# Substitutions in a minibinder against a bacterial DUF3368 protein

The binder covered a largely helical surface of a bacterial DUF3368 domain-containing protein, where exposed leucines and valines lay among polar and charged side chains. The starting design was a helical minibinder of 63 residues ending in a run of arginines.

Target sequence: MTRQWVVNASPLIVLTKINQVHLLSELCDEVVIPSGVVQEICIAPDNDPAKLWILNEGTIYIQDVKQIDPVIAAWGLGLGESHVLTWIYNNPGYEAILDDRAAKTAALALEIPVRGTLGVILLAKREGKVEAAKPIFEQLIQVGFRVSTQVLESALRLVDE

Starting binder sequence: SNQIYDLMDIIEEKYGREILDRFLVEYQDIIDEFDFENPSDEEVEEFRELFEAFLRRRRRRRR

The two are predicted to dock like this:
Amino acid sequence: MTRQWVVNASPLIVLTKINQVHLLSELCDEVVIPSGVVQEICIAPDNDPAKLWILNEGTIYIQDVKQIDPVIAAWGLGLGESHVLTWIYNNPGYEAILDDRAAKTAALALEIPVRGTLGVILLAKREGKVEAAKPIFEQLIQVGFRVSTQVLESALRLVDE
Amino acid sequence: SNQIYDLMDIIEEKYGREILDRFLVEYQDIIDEFDFENPSDEEVEEFRELFEAFLRRRRRRRR
Repeated sequence: MTRQWVVNASPLIVLTKINQVHLLSELCDEVVIPSGVVQEICIAPDNDPAKLWILNEGTIYIQDVKQIDPVIAAWGLGLGESHVLTWIYNNPGYEAILDDRAAKTAALALEIPVRGTLGVILLAKREGKVEAAKPIFEQLIQVGFRVSTQVLESALRLVDE
Repeated sequence: SNQIYDLMDIIEEKYGREILDRFLVEYQDIIDEFDFENPSDEEVEEFRELFEAFLRRRRRRRR
């Protein structure tokens, strides 16, 4: 099975902050970071971990998206999110890596496969790329990732922790 | 507490704990803004609709 991901800004930001961005290339065969996502990340100060990563190691994943598809534009999403969904709408077979409520809602309505940052970590545990998910979830919370106790307990139960 | 927790109990009884857990994780970014203790009627209906959508997406991916 070939796994192909298009990654939004929020997952990149949190994964770089906790030094887990390597999971993207370890878990899938192709990573796409649309130009709109790059623009959003590059607003940050020059010492921002996501900005440093995208301008160095991440450059090989960057793909230009020239226009937002009119179907996607109707949802009124941010630039990066619109680029992520436009790419997949025009290139079936990719999964969106998104944490934003509005963008995830749009993906679900458009029948675009979607996975959040928690899902990436759960997959990493299942595929043996990390020894335990729980410490990584704790790191996510420390850097500002929001998750309810209920969802966290569900996530841990899914990987027997 | 009443209607969303009741729906979760019904889902667990009918589909199992693993299905409930997968739904809650997959839809985390939408449902974490709900007031599970005192949900509005709109939140309860949205929770139900999200689970139905989850089931439809799961069926398409299986065959």

The binder's second helix made most of the contacts, reaching from Asp99, Arg101, Lys104 and Leu108 on one side of the target patch to Val151, Ser154, Arg157 and Leu158 on the other. Throughout, residues numbered up to 63 are the binder's, and higher numbers are the target's.

All structures and binding changes came from a model's assessment of each interface, not from measurement. Each variant was built on and compared with the current lead, initially the starting design.

## Arg22Lys + Ile30Val

Predicted affinity was lower with Arg22Lys + Ile30Val. Both positions were on the second helix. Lys22 kept the contact with Leu158 and no longer sat near the like-charged Arg126, while the smaller Val30 still touched Arg101. Asp29 shifted from Asp99 toward Arg101. No obvious loss explained the result, and this pair alone could not show which substitution was responsible.

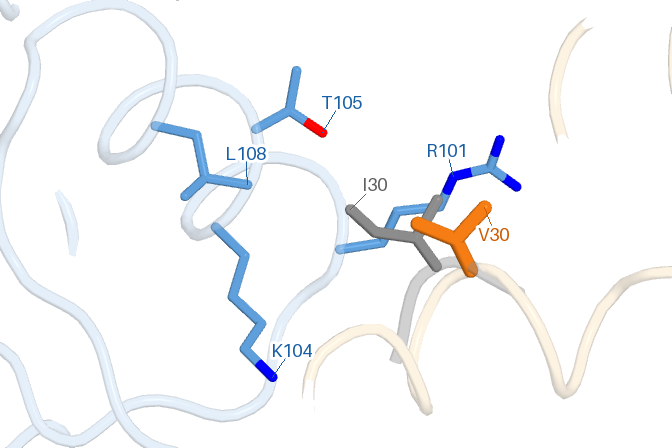
Ile30Val near Arg101, Lys104, Thr105 and Leu108, with the old side chain gray, the new one orange and target residues blue. Here and below, any dashes link polar atoms that lie close in one sampled model; the text follows the consensus of the predictions, so the two can differ.

## Asp21Phe

Asp21Phe was predicted to bind more weakly. On the second helix, Asp21 had formed a hydrogen bond to Ser154 and a salt bridge with Arg157. Phenylalanine lay against both residues and Leu158, but could make neither polar interaction. The carboxylate was probably worth more here than extra hydrophobic surface.

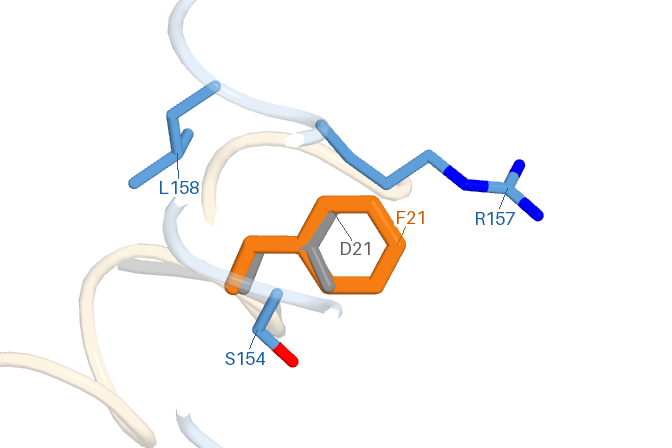
Asp21Phe beside the target's Ser154, Arg157 and Leu158.

## Tyr27Trp

Tyr27Trp left predicted binding unchanged. Tyr27, on the second helix, had rested against Leu108, and the larger indole kept that contact while also reaching Lys104. Either ring apparently covered the leucine adequately, and the starting design remained the current lead.

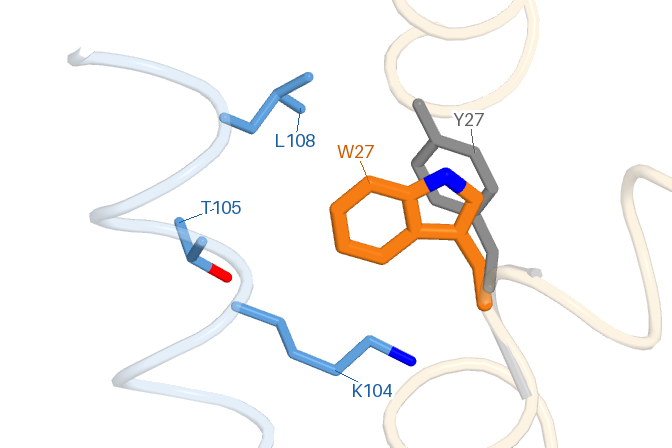
Tyr27Trp with Lys104, Thr105 and Leu108 of the target.

## Tyr27Phe + Arg60Phe

The modelled interaction was about as strong with Tyr27Phe + Arg60Phe. Phe27 still met Leu108, suggesting that the tyrosine hydroxyl was dispensable. In the tail, Phe60 gave up the arginine's salt bridge with Glu111 and found no lasting partner. That bridge seemed to matter little, although the two substitutions could have offset each other.

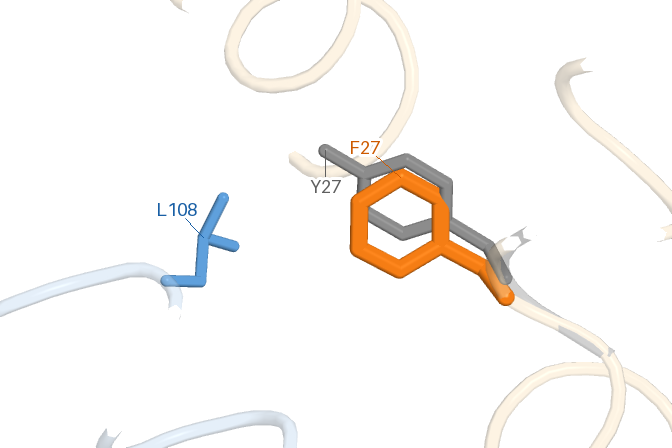
Tyr27Phe next to the target's Leu108.

## Leu24Met + Ile30Glu

Leu24Met + Ile30Glu was computed to be strongly unfavorable, and the binder could no longer be placed reliably. Leu24, on the second helix, had only grazed Val151 and Ser154, while Ile30 had leaned on Arg101. Glutamate might seem a natural partner for arginine, but it also removed a hydrophobic side chain from an already acidic stretch. Either that or altered helix packing around Met24 could have been the cause.

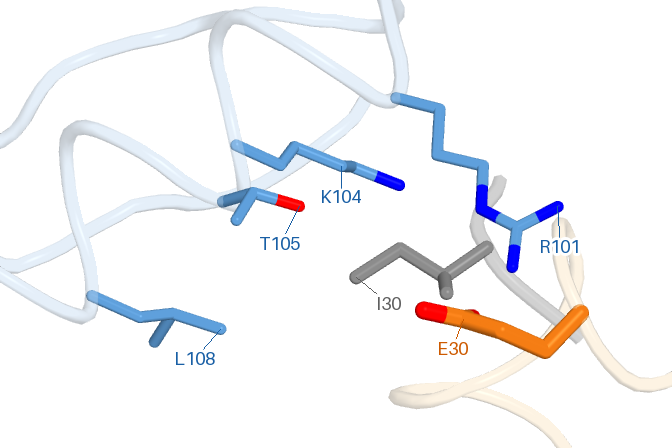
Ile30Glu among the target's Arg101, Lys104, Thr105 and Leu108.

## Phe34Trp

Predicted affinity held steady with Phe34Trp. In the loop after the second helix, Phe34 had only brushed Arg101, and tryptophan made no persistent target contact. The position appeared too peripheral for a larger ring to help.

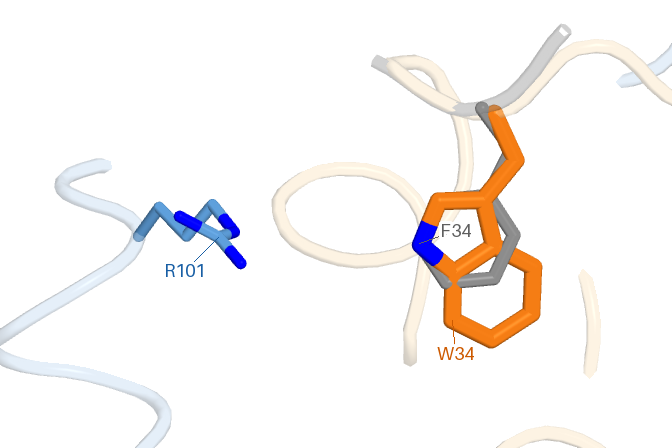
Phe34Trp near the target's Arg101.

## Arg22Lys

On its own, Arg22Lys made no appreciable difference to predicted binding. Lysine preserved the contact with Leu158 and avoided the close approach to Arg126, and Val25 picked up Leu122. Both long side chains could presumably lay their methylene groups against Leu158. This made Ile30Val the likelier source of the loss in the earlier pair.

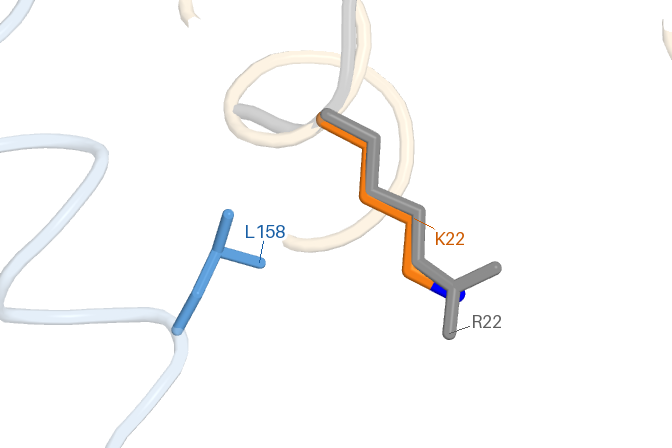
Arg22Lys against the target's Leu158.

## Asp32Lys

Predicted binding was greatly reduced by Asp32Lys, with no dependable bound arrangement remaining. From the loop just past the second helix, Asp32 had hydrogen-bonded to both the side chain and the backbone of Ser148. Lysine cannot accept such bonds, and it brought a long, positive side chain to a target loop carrying Arg146. Lost bonding, bulk and charge reversal could all have contributed.

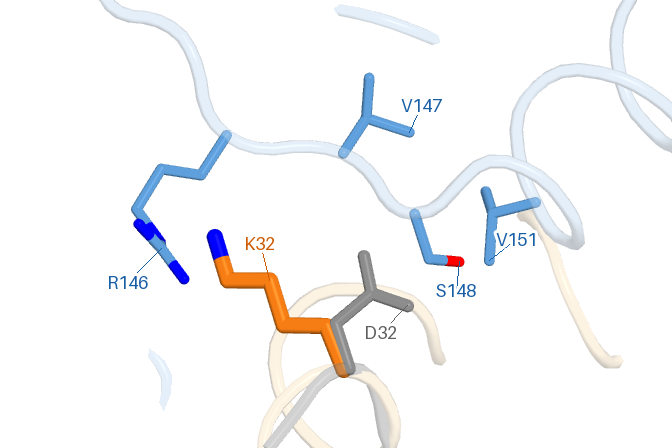
Asp32Lys laid onto the earlier design's pose, near Arg146, Val147, Ser148 and Val151.

## Leu24Arg + Glu26Gln

The modelled interaction got much weaker with Leu24Arg + Glu26Gln, and the position of the binder became uncertain. Glu26 had made a hydrogen bond with Lys104 involving the backbone, which glutamine could in principle retain, though without the negative charge. Arg24 put a charge where leucine had sat near Val151. Both variants altering Leu24 had fared very badly, hinting at a structural role, but each carried a second substitution.

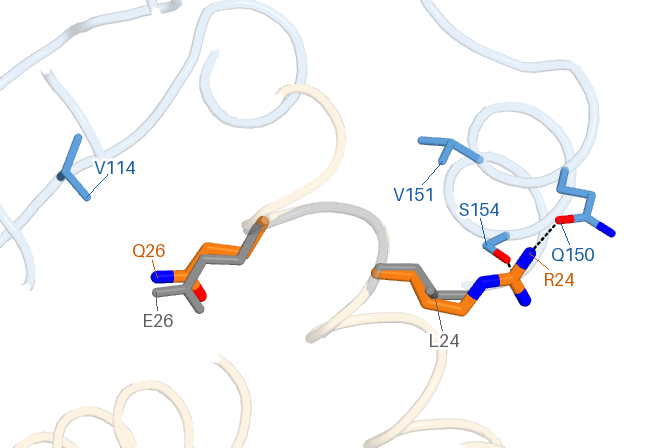
Leu24Arg + Glu26Gln with the target's Val114, Gln150, Val151 and Ser154.

## Arg61Glu

Arg61Glu raised predicted affinity and became the current lead. Neither residue at this tail position held a steady contact with the target, so direct interactions did not explain the gain. Reversing one charge may have eased repulsion within the arginine run, or between the tail and the target's basic residues.

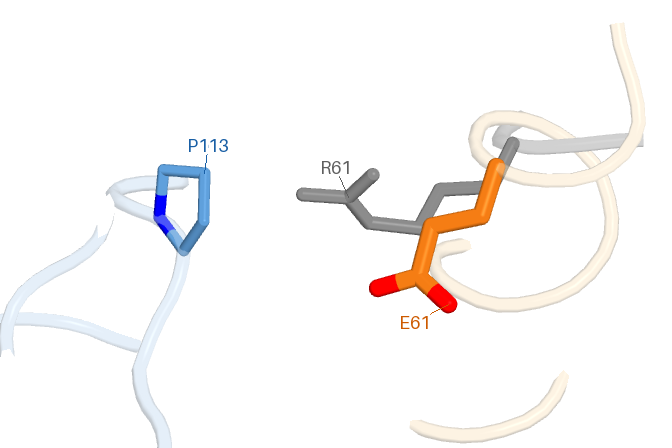
Arg61Glu with the target's Pro113.

## Val25Met + Arg60Tyr

Val25Met + Arg60Tyr was predicted to bind far more weakly. In the middle of the second helix, Val25 had fitted against Ser154, Ala155 and Leu158. Methionine kept the last two, lost Ser154 and extended to Leu122, while Tyr60 dropped the Glu111 salt bridge. Because an aromatic residue at 60 had been tolerated earlier, crowding by Met25 was the more plausible cause, though it was not tested alone.

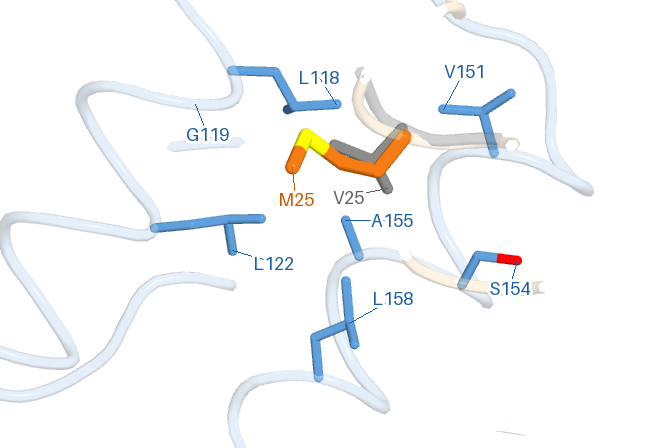
Val25Met amid Leu118, Gly119, Leu122, Val151, Ser154, Ala155 and Leu158 of the target.

## Arg60Ile

Predicted binding was improved by Arg60Ile, which joined Glu61 in the current lead. Isoleucine gave up the salt bridge with Glu111 and gained no stable target contact, so the benefit was probably indirect. Exposed salt bridges from flexible tails often contribute little. Lower tail charge might have helped, but it could not be the whole story, since the variants with Phe60 and Tyr60 had shown no gain.

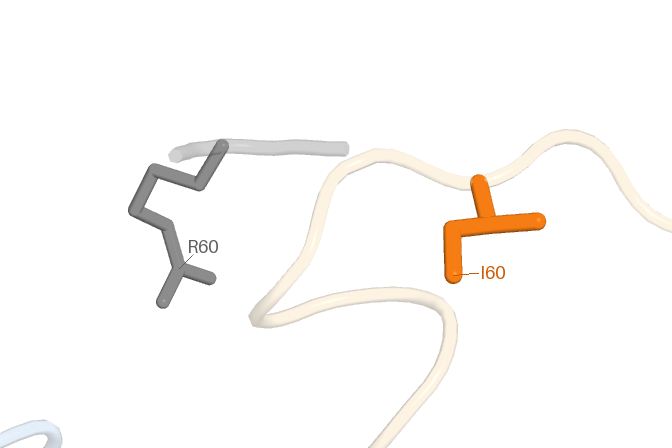
Arg60Ile with the old binder laid onto the new pose and no target residue close enough to be drawn.

## Phe36Tyr + Arg57Phe

Phe36Tyr + Arg57Phe was computed to be roughly neutral and was not kept. On the third helix, Phe57 extended the arginine's contact with Leu108 to Glu111, Ile112 and Pro113, while Tyr36 in the loop all but lost Gln150. Elsewhere, Glu18 gained a salt bridge with Arg126, but Val25 traded Leu158 for Leu118 and Gln28 lost its hydrogen bond to the Arg146 backbone. Gains and losses may simply have cancelled.

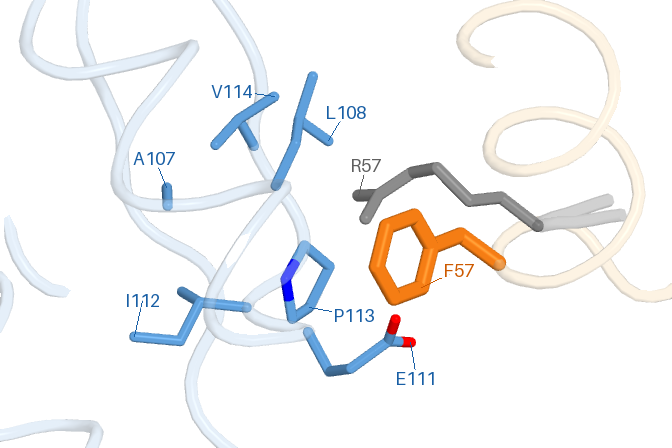
Arg57Phe alongside the target's Ala107, Leu108, Glu111, Ile112, Pro113 and Val114.

## Arg17Gln + Ile30Leu

The modelled interaction got stronger with Arg17Gln + Ile30Leu, and both were carried forward. On the second helix, Gln17 still touched Arg157 but no longer set one positive charge against another. Ile30 had contacted Arg101 and Lys104 in the preceding lead, whereas Leu30 lay against Lys104 and Leu108 and made a hydrogen bond with Arg101 involving the backbone.

Gln28 also gained Leu118, while the Glu33 salt bridge with Arg101 and the Phe36 contact with Gln150 disappeared. Relieved repulsion and better hydrophobic packing were both reasonable explanations, and their shares could not be separated.

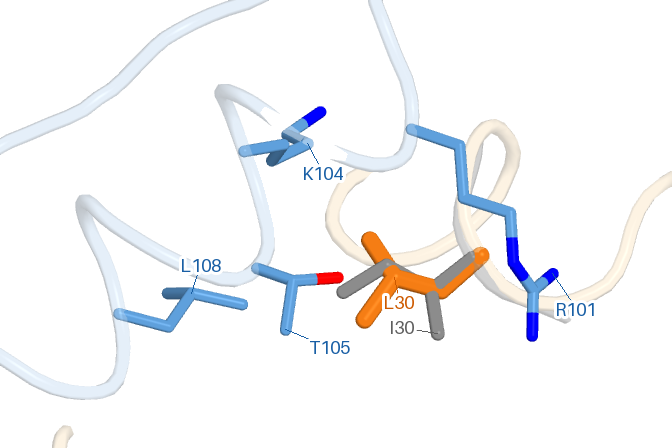
Ile30Leu facing the target's Arg101, Lys104, Thr105 and Leu108.

## Tyr27Glu

Tyr27Glu lowered predicted affinity. Glutamate hardly reached Leu108, and Leu30 lost that residue too, moving toward Arg101, while Gln28 came away from Leu118. Since tryptophan and phenylalanine had been tolerated at 27, the target's leucine seemed to need a broad nonpolar partner, which a carboxylate could not supply.

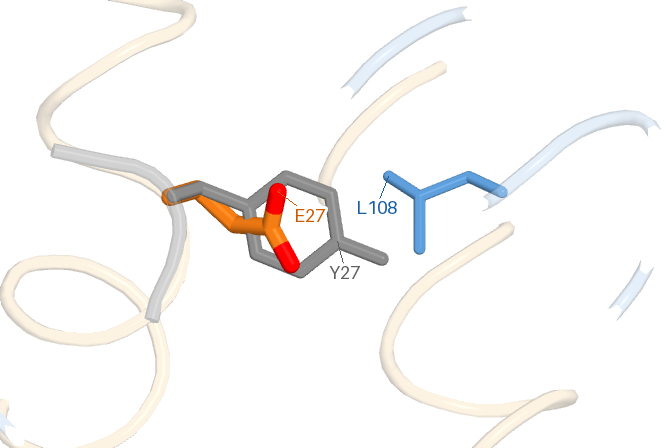
Tyr27Glu beside the target's Leu108.

## Asn2Ile + Leu30Val

Asn2Ile + Leu30Val was computed to be unfavorable. Position 2, near the amino terminus, had no regular target contact with either side chain. Val30 touched only Arg101, giving up Lys104, Leu108 and the hydrogen bond. Asp32, which had drifted from Ser148 in the current lead, regained its hydrogen bonds there, apparently without making up the difference.

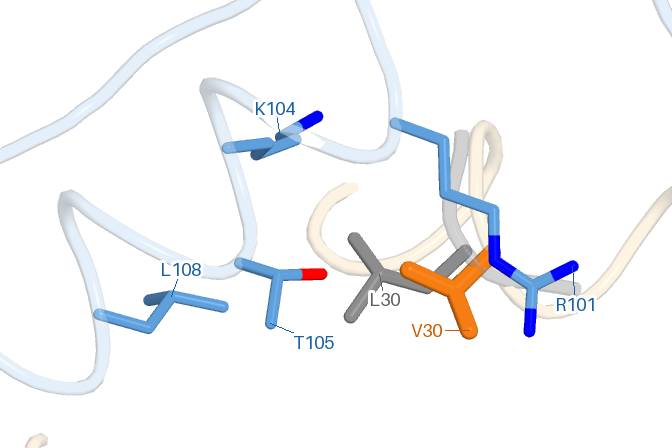
Leu30Val with Arg101, Lys104, Thr105 and Leu108 of the target.

## Leu30Val

Leu30Val alone was also predicted to bind more weakly, so the previous loss did not require Asn2Ile. The same contacts vanished at position 30, despite Asp29 reaching Arg101 and Asp32 bonding to the Ser148 backbone. Valine was probably too short to reach Leu108, and its branching next to the backbone also suits a helix less well than leucine's shape does.

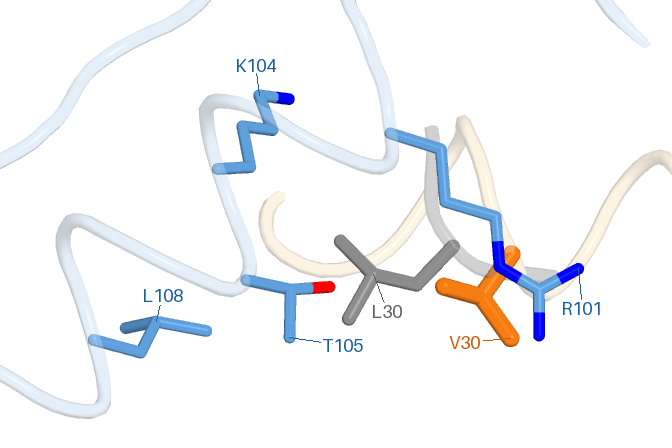
The single substitution Leu30Val near the target's Arg101, Lys104, Thr105 and Leu108.

## Asp32Asn

With Asp32Asn, predicted binding was essentially unchanged. Asp32 only skimmed Arg146 in the current lead, and asparagine did the same, while Leu30 gained Thr105 and Gln28 lost Leu118. The negative charge therefore looked unnecessary in this background. The earlier lysine may have suffered from its length and positive charge, or from being tried when Asp32 still held Ser148.

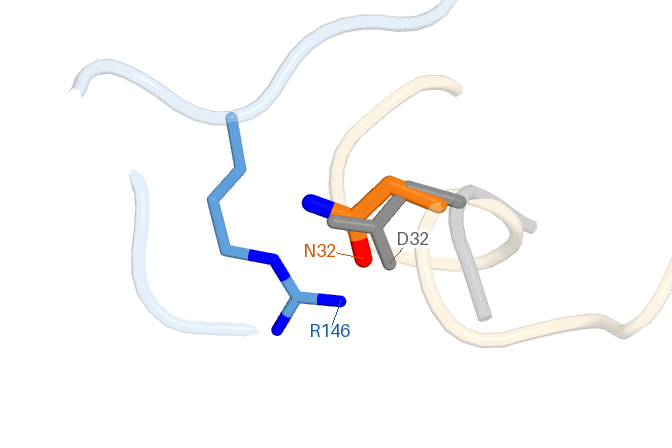
Asp32Asn close to the target's Arg146.

## Tyr27Glu + Ile60Arg

Predicted affinity was much lower with Tyr27Glu + Ile60Arg. As before, Glu27 scarcely met Leu108, Leu30 lost Leu108 and Gln28 lost Leu118. The restored Arg60 did not recover its salt bridge with Glu111. The drop was larger than for Tyr27Glu alone, consistent with isoleucine being preferred at 60, although the contacts did not show why.

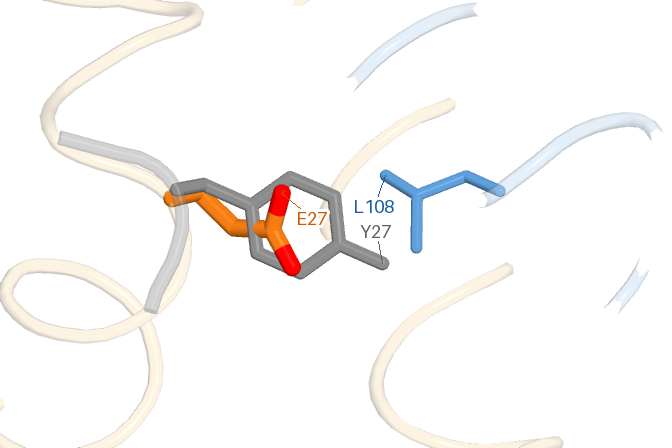
Tyr27Glu, from the paired variant, next to the target's Leu108.

## The final design and what the target wants

The best design overall carried Arg17Gln + Ile30Leu + Arg60Ile + Arg61Glu. It was predicted to bind far more tightly than the starting design, with a confidently modelled interface.

Final binder sequence: SNQIYDLMDIIEEKYGQEILDRFLVEYQDLIDEFDFENPSDEEVEEFRELFEAFLRRRRIERR

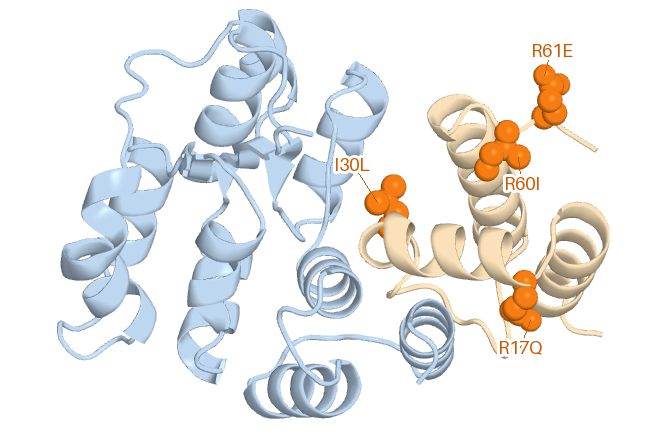
The final complex, with the target pale blue, the binder pale orange and side chains that differ from the start shown as orange spheres.

The predictions favored a second helix that engaged both sides of the patch. On one side, Asp21 supplied a carboxylate for Ser154 and Arg157, Val25 a compact hydrophobic group for Ala155 and Leu158, and arginine or lysine at 22 a long chain over Leu158. Neutral Gln17 beside Arg157 was favored in combination with Leu30. Between the two sides, Gln28 lay on Leu118 and Val151.

On the other side, the predictions favored covering Leu108 with an aromatic ring at 27 and leucine at 30. Salt bridges from Asp29 to Lys104 and Glu46 to Arg101, and a hydrogen bond from Tyr5 to Gln150, completed the modelled interface but were never tested by substitution. In the tail, Ile60 and Glu61 were preferred to arginine despite making no steady target contact.

The substitutions to avoid, by these predictions, were phenylalanine at 21, glutamate at 27, valine at 30 and lysine at 32. Replacing Leu24, lengthening Val25, neutralizing Glu26 and placing glutamate at 30 also looked risky, although each was tried only alongside another substitution.